Client: The target is the putative lipoprotein LppP from Mycobacterium tuberculosis.

Target sequence: CAWKPPTTRPSPPNTCKDSDGPTADTVRQAIAAVPIVVPGSKWVEITRGHTRNCRLHWVQIIPTIASQSTPQQLLFFDRNIPLGSPTRNPKPYITVLPAGDDTVTVQYQWQIGSDQECCPTGIGTVRFHIGSDGKLEALGSIPHQ

Starting minibinder: NIHLRIMREVLKEFGYDVKHYMRMFKNMLKYNEGSPEELALIHINFIAKSEKQKRRMKKAFLKKLKKAQ

The two are predicted to dock like this:
Amino acid sequence: CAWKPPTTRPSPPNTCKDSDGPTADTVRQAIAAVPIVVPGSKWVEITRGHTRNCRLHWVQIIPTIASQSTPQQLLFFDRNIPLGSPTRNPKPYITVLPAGDDTVTVQYQWQIGSDQECCPTGIGTVRFHIGSDGKLEALGSIPHQ
Amino acid sequence: NIHLRIMREVLKEFGYDVKHYMRMFKNMLKYNEGSPEELALIHINFIAKSEKQKRRMKKAFLKKLKKAQ
């Protein structure tokens, strides 16, 4: 399967208030805390979304000097409370799938063998939710760590 | 906004799903600091299917922008 940049396919109707998500300042501060991984680059937001229950929010960022295979990062929020990143290191080929009620499903892809940059054949998914302790929790293993 | 119109034209010219990728570009313009031109080039770099197409799309975008100014 050819990798496609994160889709912005139509979400279910948004039933959340603007105030349910993180403020611009909270997102800016969270992005600023992510270490630079491409010299001379900054992080920019390309998309965001949330669970249908309006509690778990995510923001996807890429380096300003980026291609399809360049490492990216996700930042999660419990409304306006930062929950951090799902992985310590940024990873390439991140796709956030359509939201569940209280879970976010993330698809990771990776190149295997002689795969071309356009067309990673490694693929796996993991779901995230807010655990009983209020922290971001993966339901299963994060693929290809 | 001339950058939105031009990006729409470039996406169509190169066979991209215009509705899909314009939504991403609009989000980038909404949430990031930087000039619309700079963000447009970042957008193209990220979405382009090949290095050849990346170069062609950026050239097309900048040419159309120059004509519109």

Consultant: Every structure and binding effect discussed here is a computational prediction, not a measurement.

Client: The first design makes the binder substitution Ile42Asn. Ile42, in helix 3, rests against the target's Thr64. What happens?

Consultant: It is a far poorer predicted binder, so Ile42 stays. The complex cannot be modelled with confidence. A polar amide probably cannot replace the nonpolar surface that isoleucine offers Thr64.

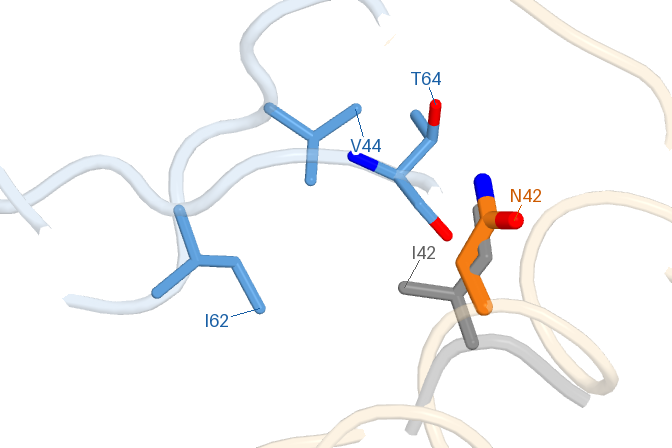
Ile42Asn, with the old side chain gray, the new one orange, and target Val44, Ile62 and Thr64 blue. In every panel, a dashed line is a polar contact in that particular model; the text counts only contacts that most of the models share.

Client: Arg23, in helix 2, only grazes target Thr8, Arg9 and Pro10. What about Arg23Met?

Consultant: Predicted binding is essentially unchanged, and the substitution is dropped. Methionine lies against target Thr7 and Pro10, but binder Met24 trades target Ile46 for Pro6, and a hydrogen bond to target Gln68 disappears. These changes may cancel out.

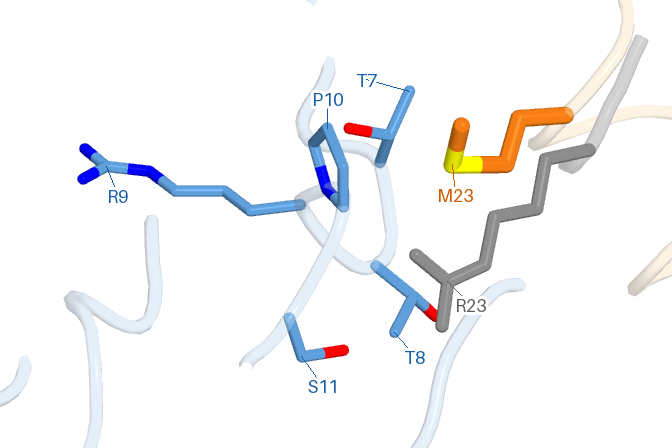
Arg23Met beside the target stretch from Thr7 to Ser11.

Client: And Lys12Glu? Lys12 sits in helix 1, without lasting target contact.

Consultant: That is probably a predicted loss, so Lys12 remains. Glutamate makes no lasting contact either. Binder His20 gains hydrogen bonds to target Thr7, while contacts with target Gln68 and Gln72 are lost. Nothing local explains the result.

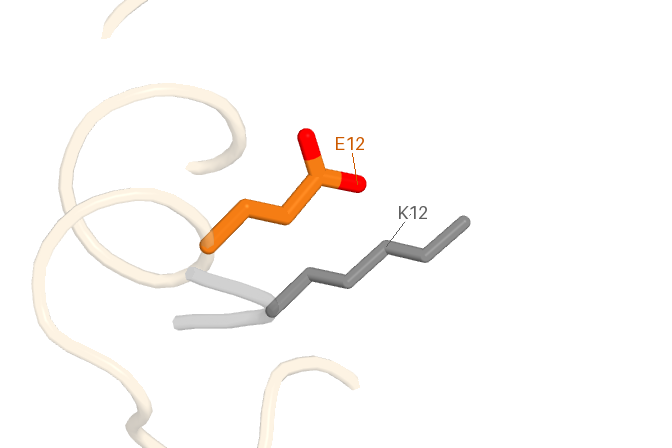
Lys12Glu, with no target residue near enough to draw.

Client: What does Arg23Tyr do, where arginine skims target Thr8, Arg9 and Pro10?

Consultant: It ranks slightly higher and becomes the best design so far. Tyrosine settles against target Thr8 and Arg9. Methionine also removed the positive charge without benefit, so the likelier advantage is a broad, rigid ring against this loop.

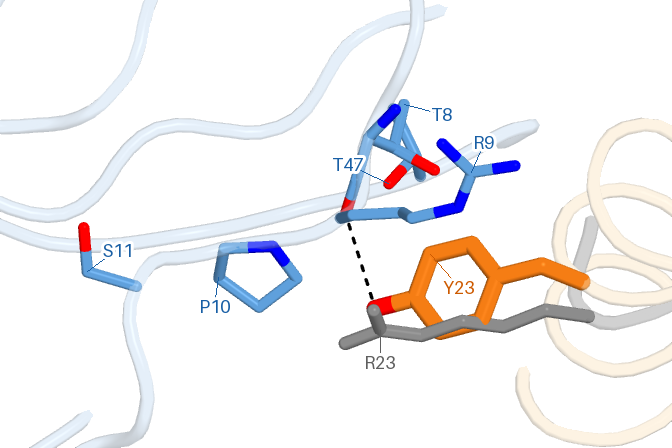
Arg23Tyr with target Thr8, Arg9, Pro10, Ser11 and Thr47.

Client: Phe46, in helix 3, touches target Trp3, Pro5 and Ile62. How does Phe46Tyr fare?

Consultant: It is predicted to diminish binding greatly, and Phe46 stays. Tyrosine keeps target Ile62 but leaves Trp3 and Pro5, contacting Ile46, Ser67 and Gln68 and hydrogen bonding to Gln72. Binder helix 2 also loses contacts with target Pro5, Thr7 and Thr8. The hydroxyl's need for a polar partner may draw the ring out of its hydrophobic seat.

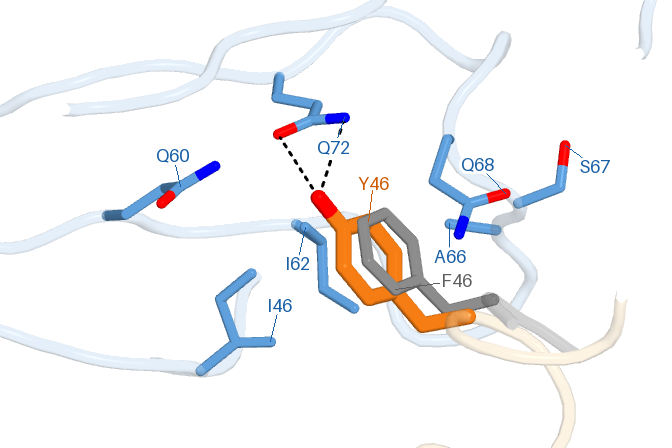
Phe46Tyr among target Ile46, Ile62, Ser67, Gln68 and Gln72.

Client: His20, in helix 2, leans on target Thr7. What comes of His20Lys?

Consultant: The design is expected to be a weaker binder and is set aside. Lysine reaches target Thr7 and Thr8 but comes close to target Lys4. Repulsion between the positive charges plausibly outweighs the hydrogen bonds that binder Tyr23 gains.

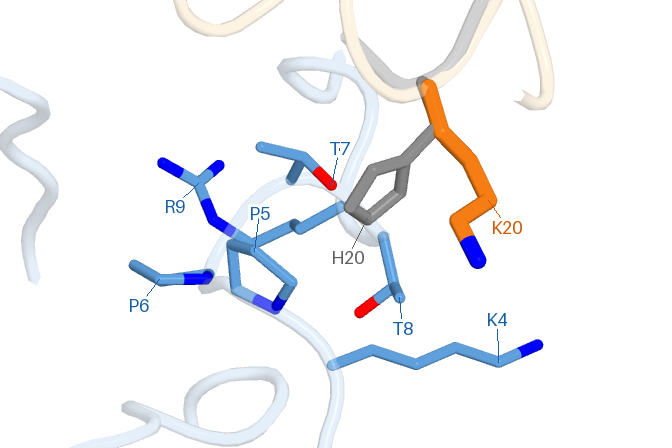
His20Lys alongside the target loop from Lys4 to Arg9.

Client: Asn32, in a binder loop, touches target Val44 and Glu45 and hydrogen bonds to the Glu45 backbone. What about Asn32Lys?

Consultant: That gives a large predicted loss, so Asn32 is retained. No reliable bound arrangement emerges. Lysine might look attractive beside a glutamate, but the hydrogen bond here is to the backbone, and it probably depends on asparagine's short reach and amide geometry.

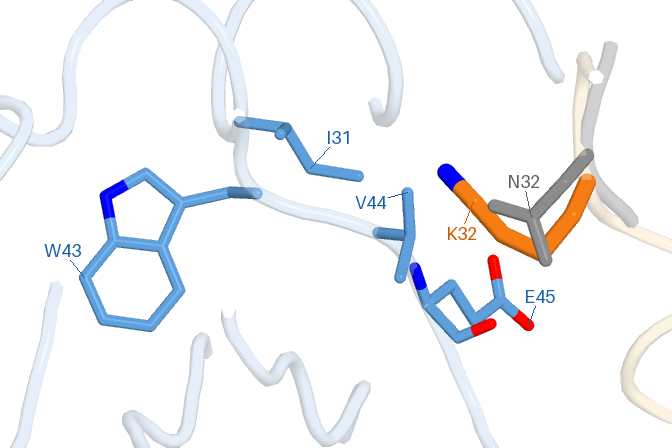
Asn32Lys near target Ile31, Trp43, Val44 and Glu45.

Client: Suppose His20Phe and Tyr23Arg come together. His20 contacts target Thr7, and Tyr23 contacts target Thr8 and Arg9.

Consultant: The pair ranks lower, and neither is kept. Phenylalanine meets target Pro5, which binder Tyr21 loses, while arginine finds no stable partner. A new salt bridge from binder Asp17 to target Lys4 does not compensate. Undoing the tyrosine likely costs something, but phenylalanine's share is unclear.

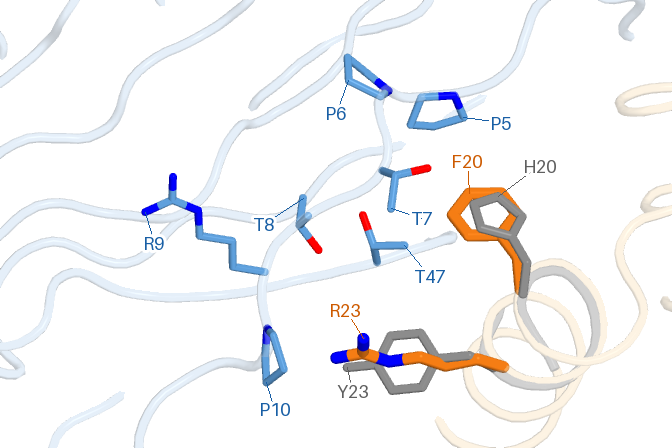
His20Phe and Tyr23Arg with target Pro5 through Pro10 and Thr47.

Client: Asn45, in helix 3, hardly reaches target Ala66 and Ser67. How does Asn45Phe do?

Consultant: It is expected to be a much weaker binder and is discarded. Its placement on the target is too uncertain to read contacts from. There may be no room for a bulky ring beside this target loop.

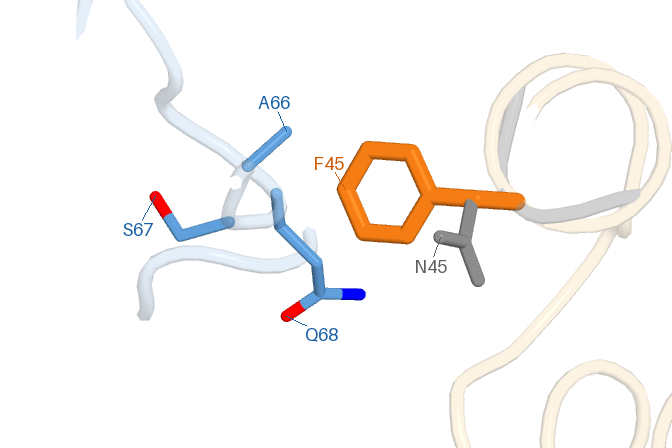
Asn45Phe near target Ala66, Ser67 and Gln68, with the old binder overlaid on the new pose.

Client: And Ile47Trp? Ile47, also in helix 3, sits against target Pro5.

Consultant: It ranks about level with the best design so far, so Ile47 stays. Tryptophan spans target Pro5, Ile46 and Thr47, but the binder shifts, gaining contacts with target Arg9 while helix 2 loses others with Pro5, Thr7 and Thr8. The larger ring seems merely to exchange one set of interactions for another.

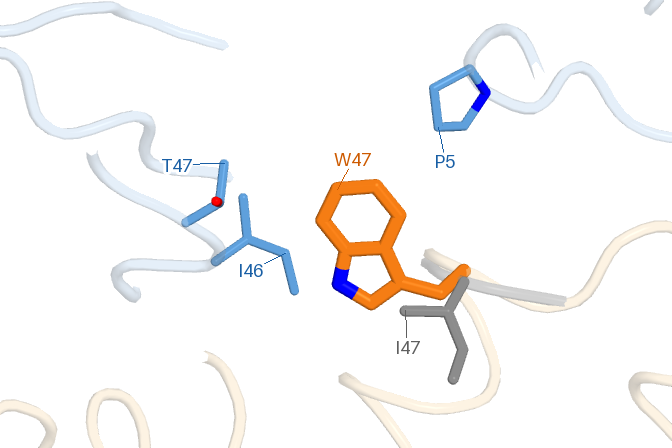
Ile47Trp with target Pro5, Ile46 and Thr47, the old binder superimposed on the new pose.

Client: What about Asn27His with Tyr31Phe, both in helix 2? Asn27 touches and hydrogen bonds to target Thr47, while Tyr31 lies against target Glu45 and Arg48.

Consultant: Together they are predicted to boost binding, and both join Tyr23 in the best design so far. Histidine hydrogen bonds to target Glu45 and covers the strand from there to Arg48. Phenylalanine keeps tyrosine's partners. Wider coverage of the strand is a plausible reason, though neither substitution is tested alone.

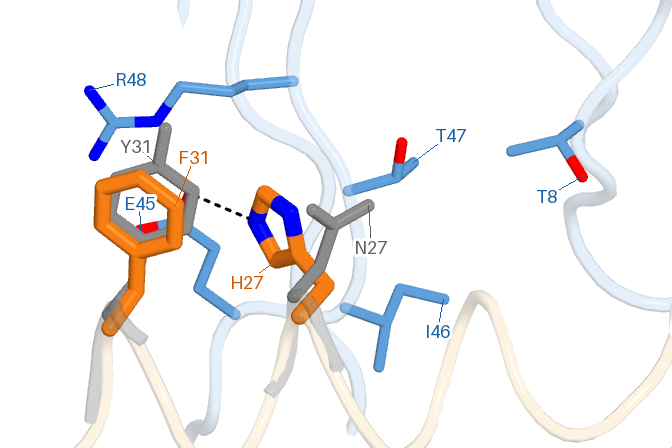
Asn27His and Tyr31Phe with target Thr8 and Glu45 through Arg48.

Client: Lys54, in helix 4, just brushes target Ala66 and Ser67. What does Lys54Arg bring?

Consultant: A slight predicted gain, and it is carried forward. Arginine forms a salt bridge with target Glu117, although binder Phe46 loses contact with target Pro5. Since the charge is unchanged, arginine's longer reach and broader charged tip probably make the difference.

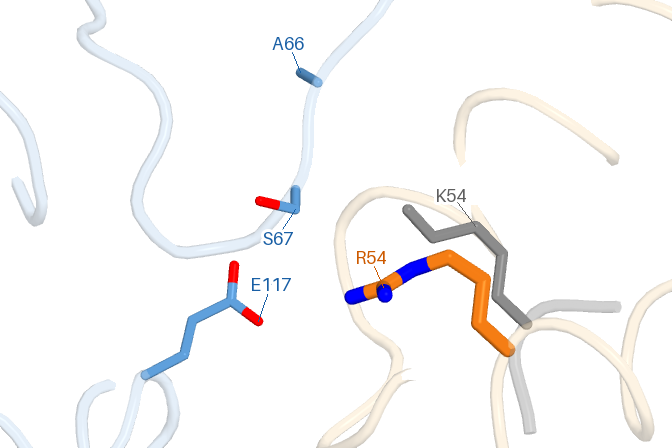
Lys54Arg with target Ala66, Ser67 and Glu117.

Client: How about Lys19Gln with Asn32Lys? Lys19, in helix 2, has no persistent target contact. Asn32 still touches target Val44 and Glu45, hydrogen bonding to the latter's backbone.

Consultant: This design ranks far lower, and both are dropped. Neither new residue holds on to the target, and binder Tyr23 loses its hydrogen bond to target Thr47. Asn32Lys alone already gave a large predicted loss, so it is the likely cause.

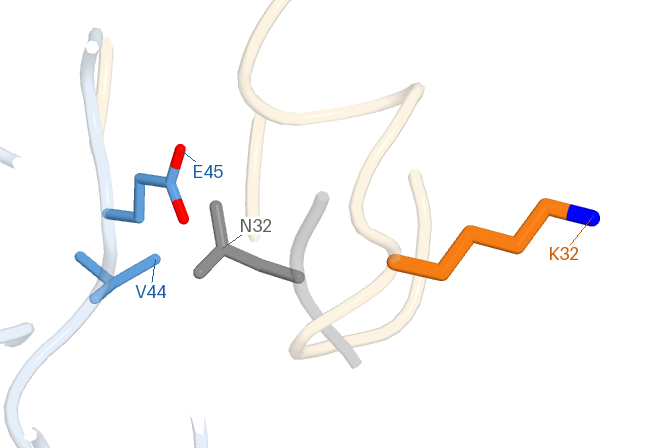
Asn32Lys beside target Val44 and Glu45.

Client: And Tyr21Phe with Phe31Tyr? In helix 2, Tyr21 rests on target Pro5, and Phe31 on target Glu45 and Arg48.

Consultant: Predicted binding hardly moves, so neither is adopted. Both rings keep their partners, while nearby contacts with the target's Lys4 to Pro10 loop reshuffle. The hydroxyls seem to matter little, which points to His27 for the earlier paired gain, although opposing effects could be cancelling here.

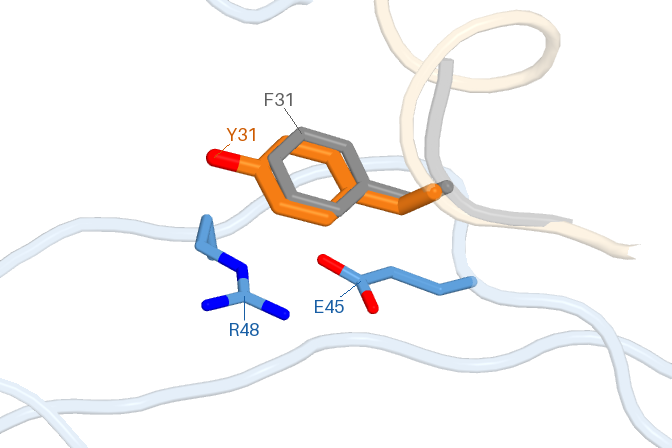
Phe31Tyr beside target Glu45 and Arg48.

Client: Which design is best overall?

Consultant: The one carrying Arg23Tyr, Asn27His, Tyr31Phe and Lys54Arg. It is a far better predicted binder than the start, with a confidently modelled interface.

Its sequence: NIHLRIMREVLKEFGYDVKHYMYMFKHMLKFNEGSPEELALIHINFIAKSEKQRRRMKKAFLKKLKKAQ

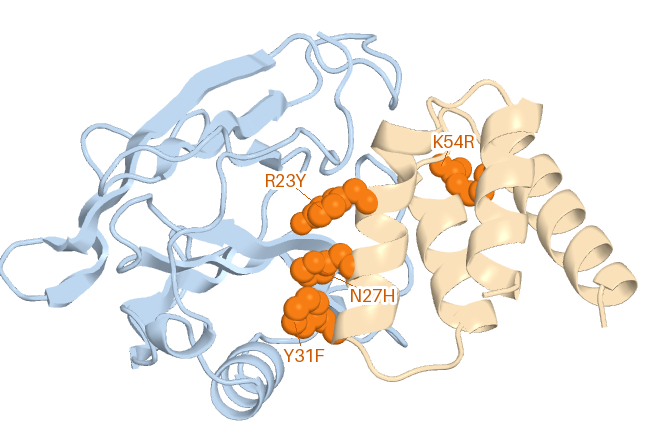
The whole final complex, with the target pale blue, the binder pale orange, and side chains that differ from the start as orange spheres.

Client: So what does this target want from a binder?

Consultant: The predictions favor a hydrophobic centre, with binder Phe46 against target Trp3, Ile46 and Ile62, and binder Ile42 against target Thr64. Binder Met24 and Met28 also cover target Ile46, though neither is varied. Around that centre, they favor well-placed polar groups: binder Asn32 bonding to the backbone of target Glu45, the binder backbone at positions 46 to 48 bonding to target Gln68, and binder Arg54 reaching target Glu117.

Along binder helix 2, they favor rings: His20, Tyr21 and Tyr23 on the target's Lys4 to Thr8 loop, and His27 and Phe31 on its Glu45 to Arg48 strand. Binder positions 21 and 31 appear to accept phenylalanine or tyrosine, and 47 tolerates tryptophan without benefit. The predictions argue against asparagine at 42, a ring hydroxyl at 46, a bulky ring at 45, and lysine at 20 or 32.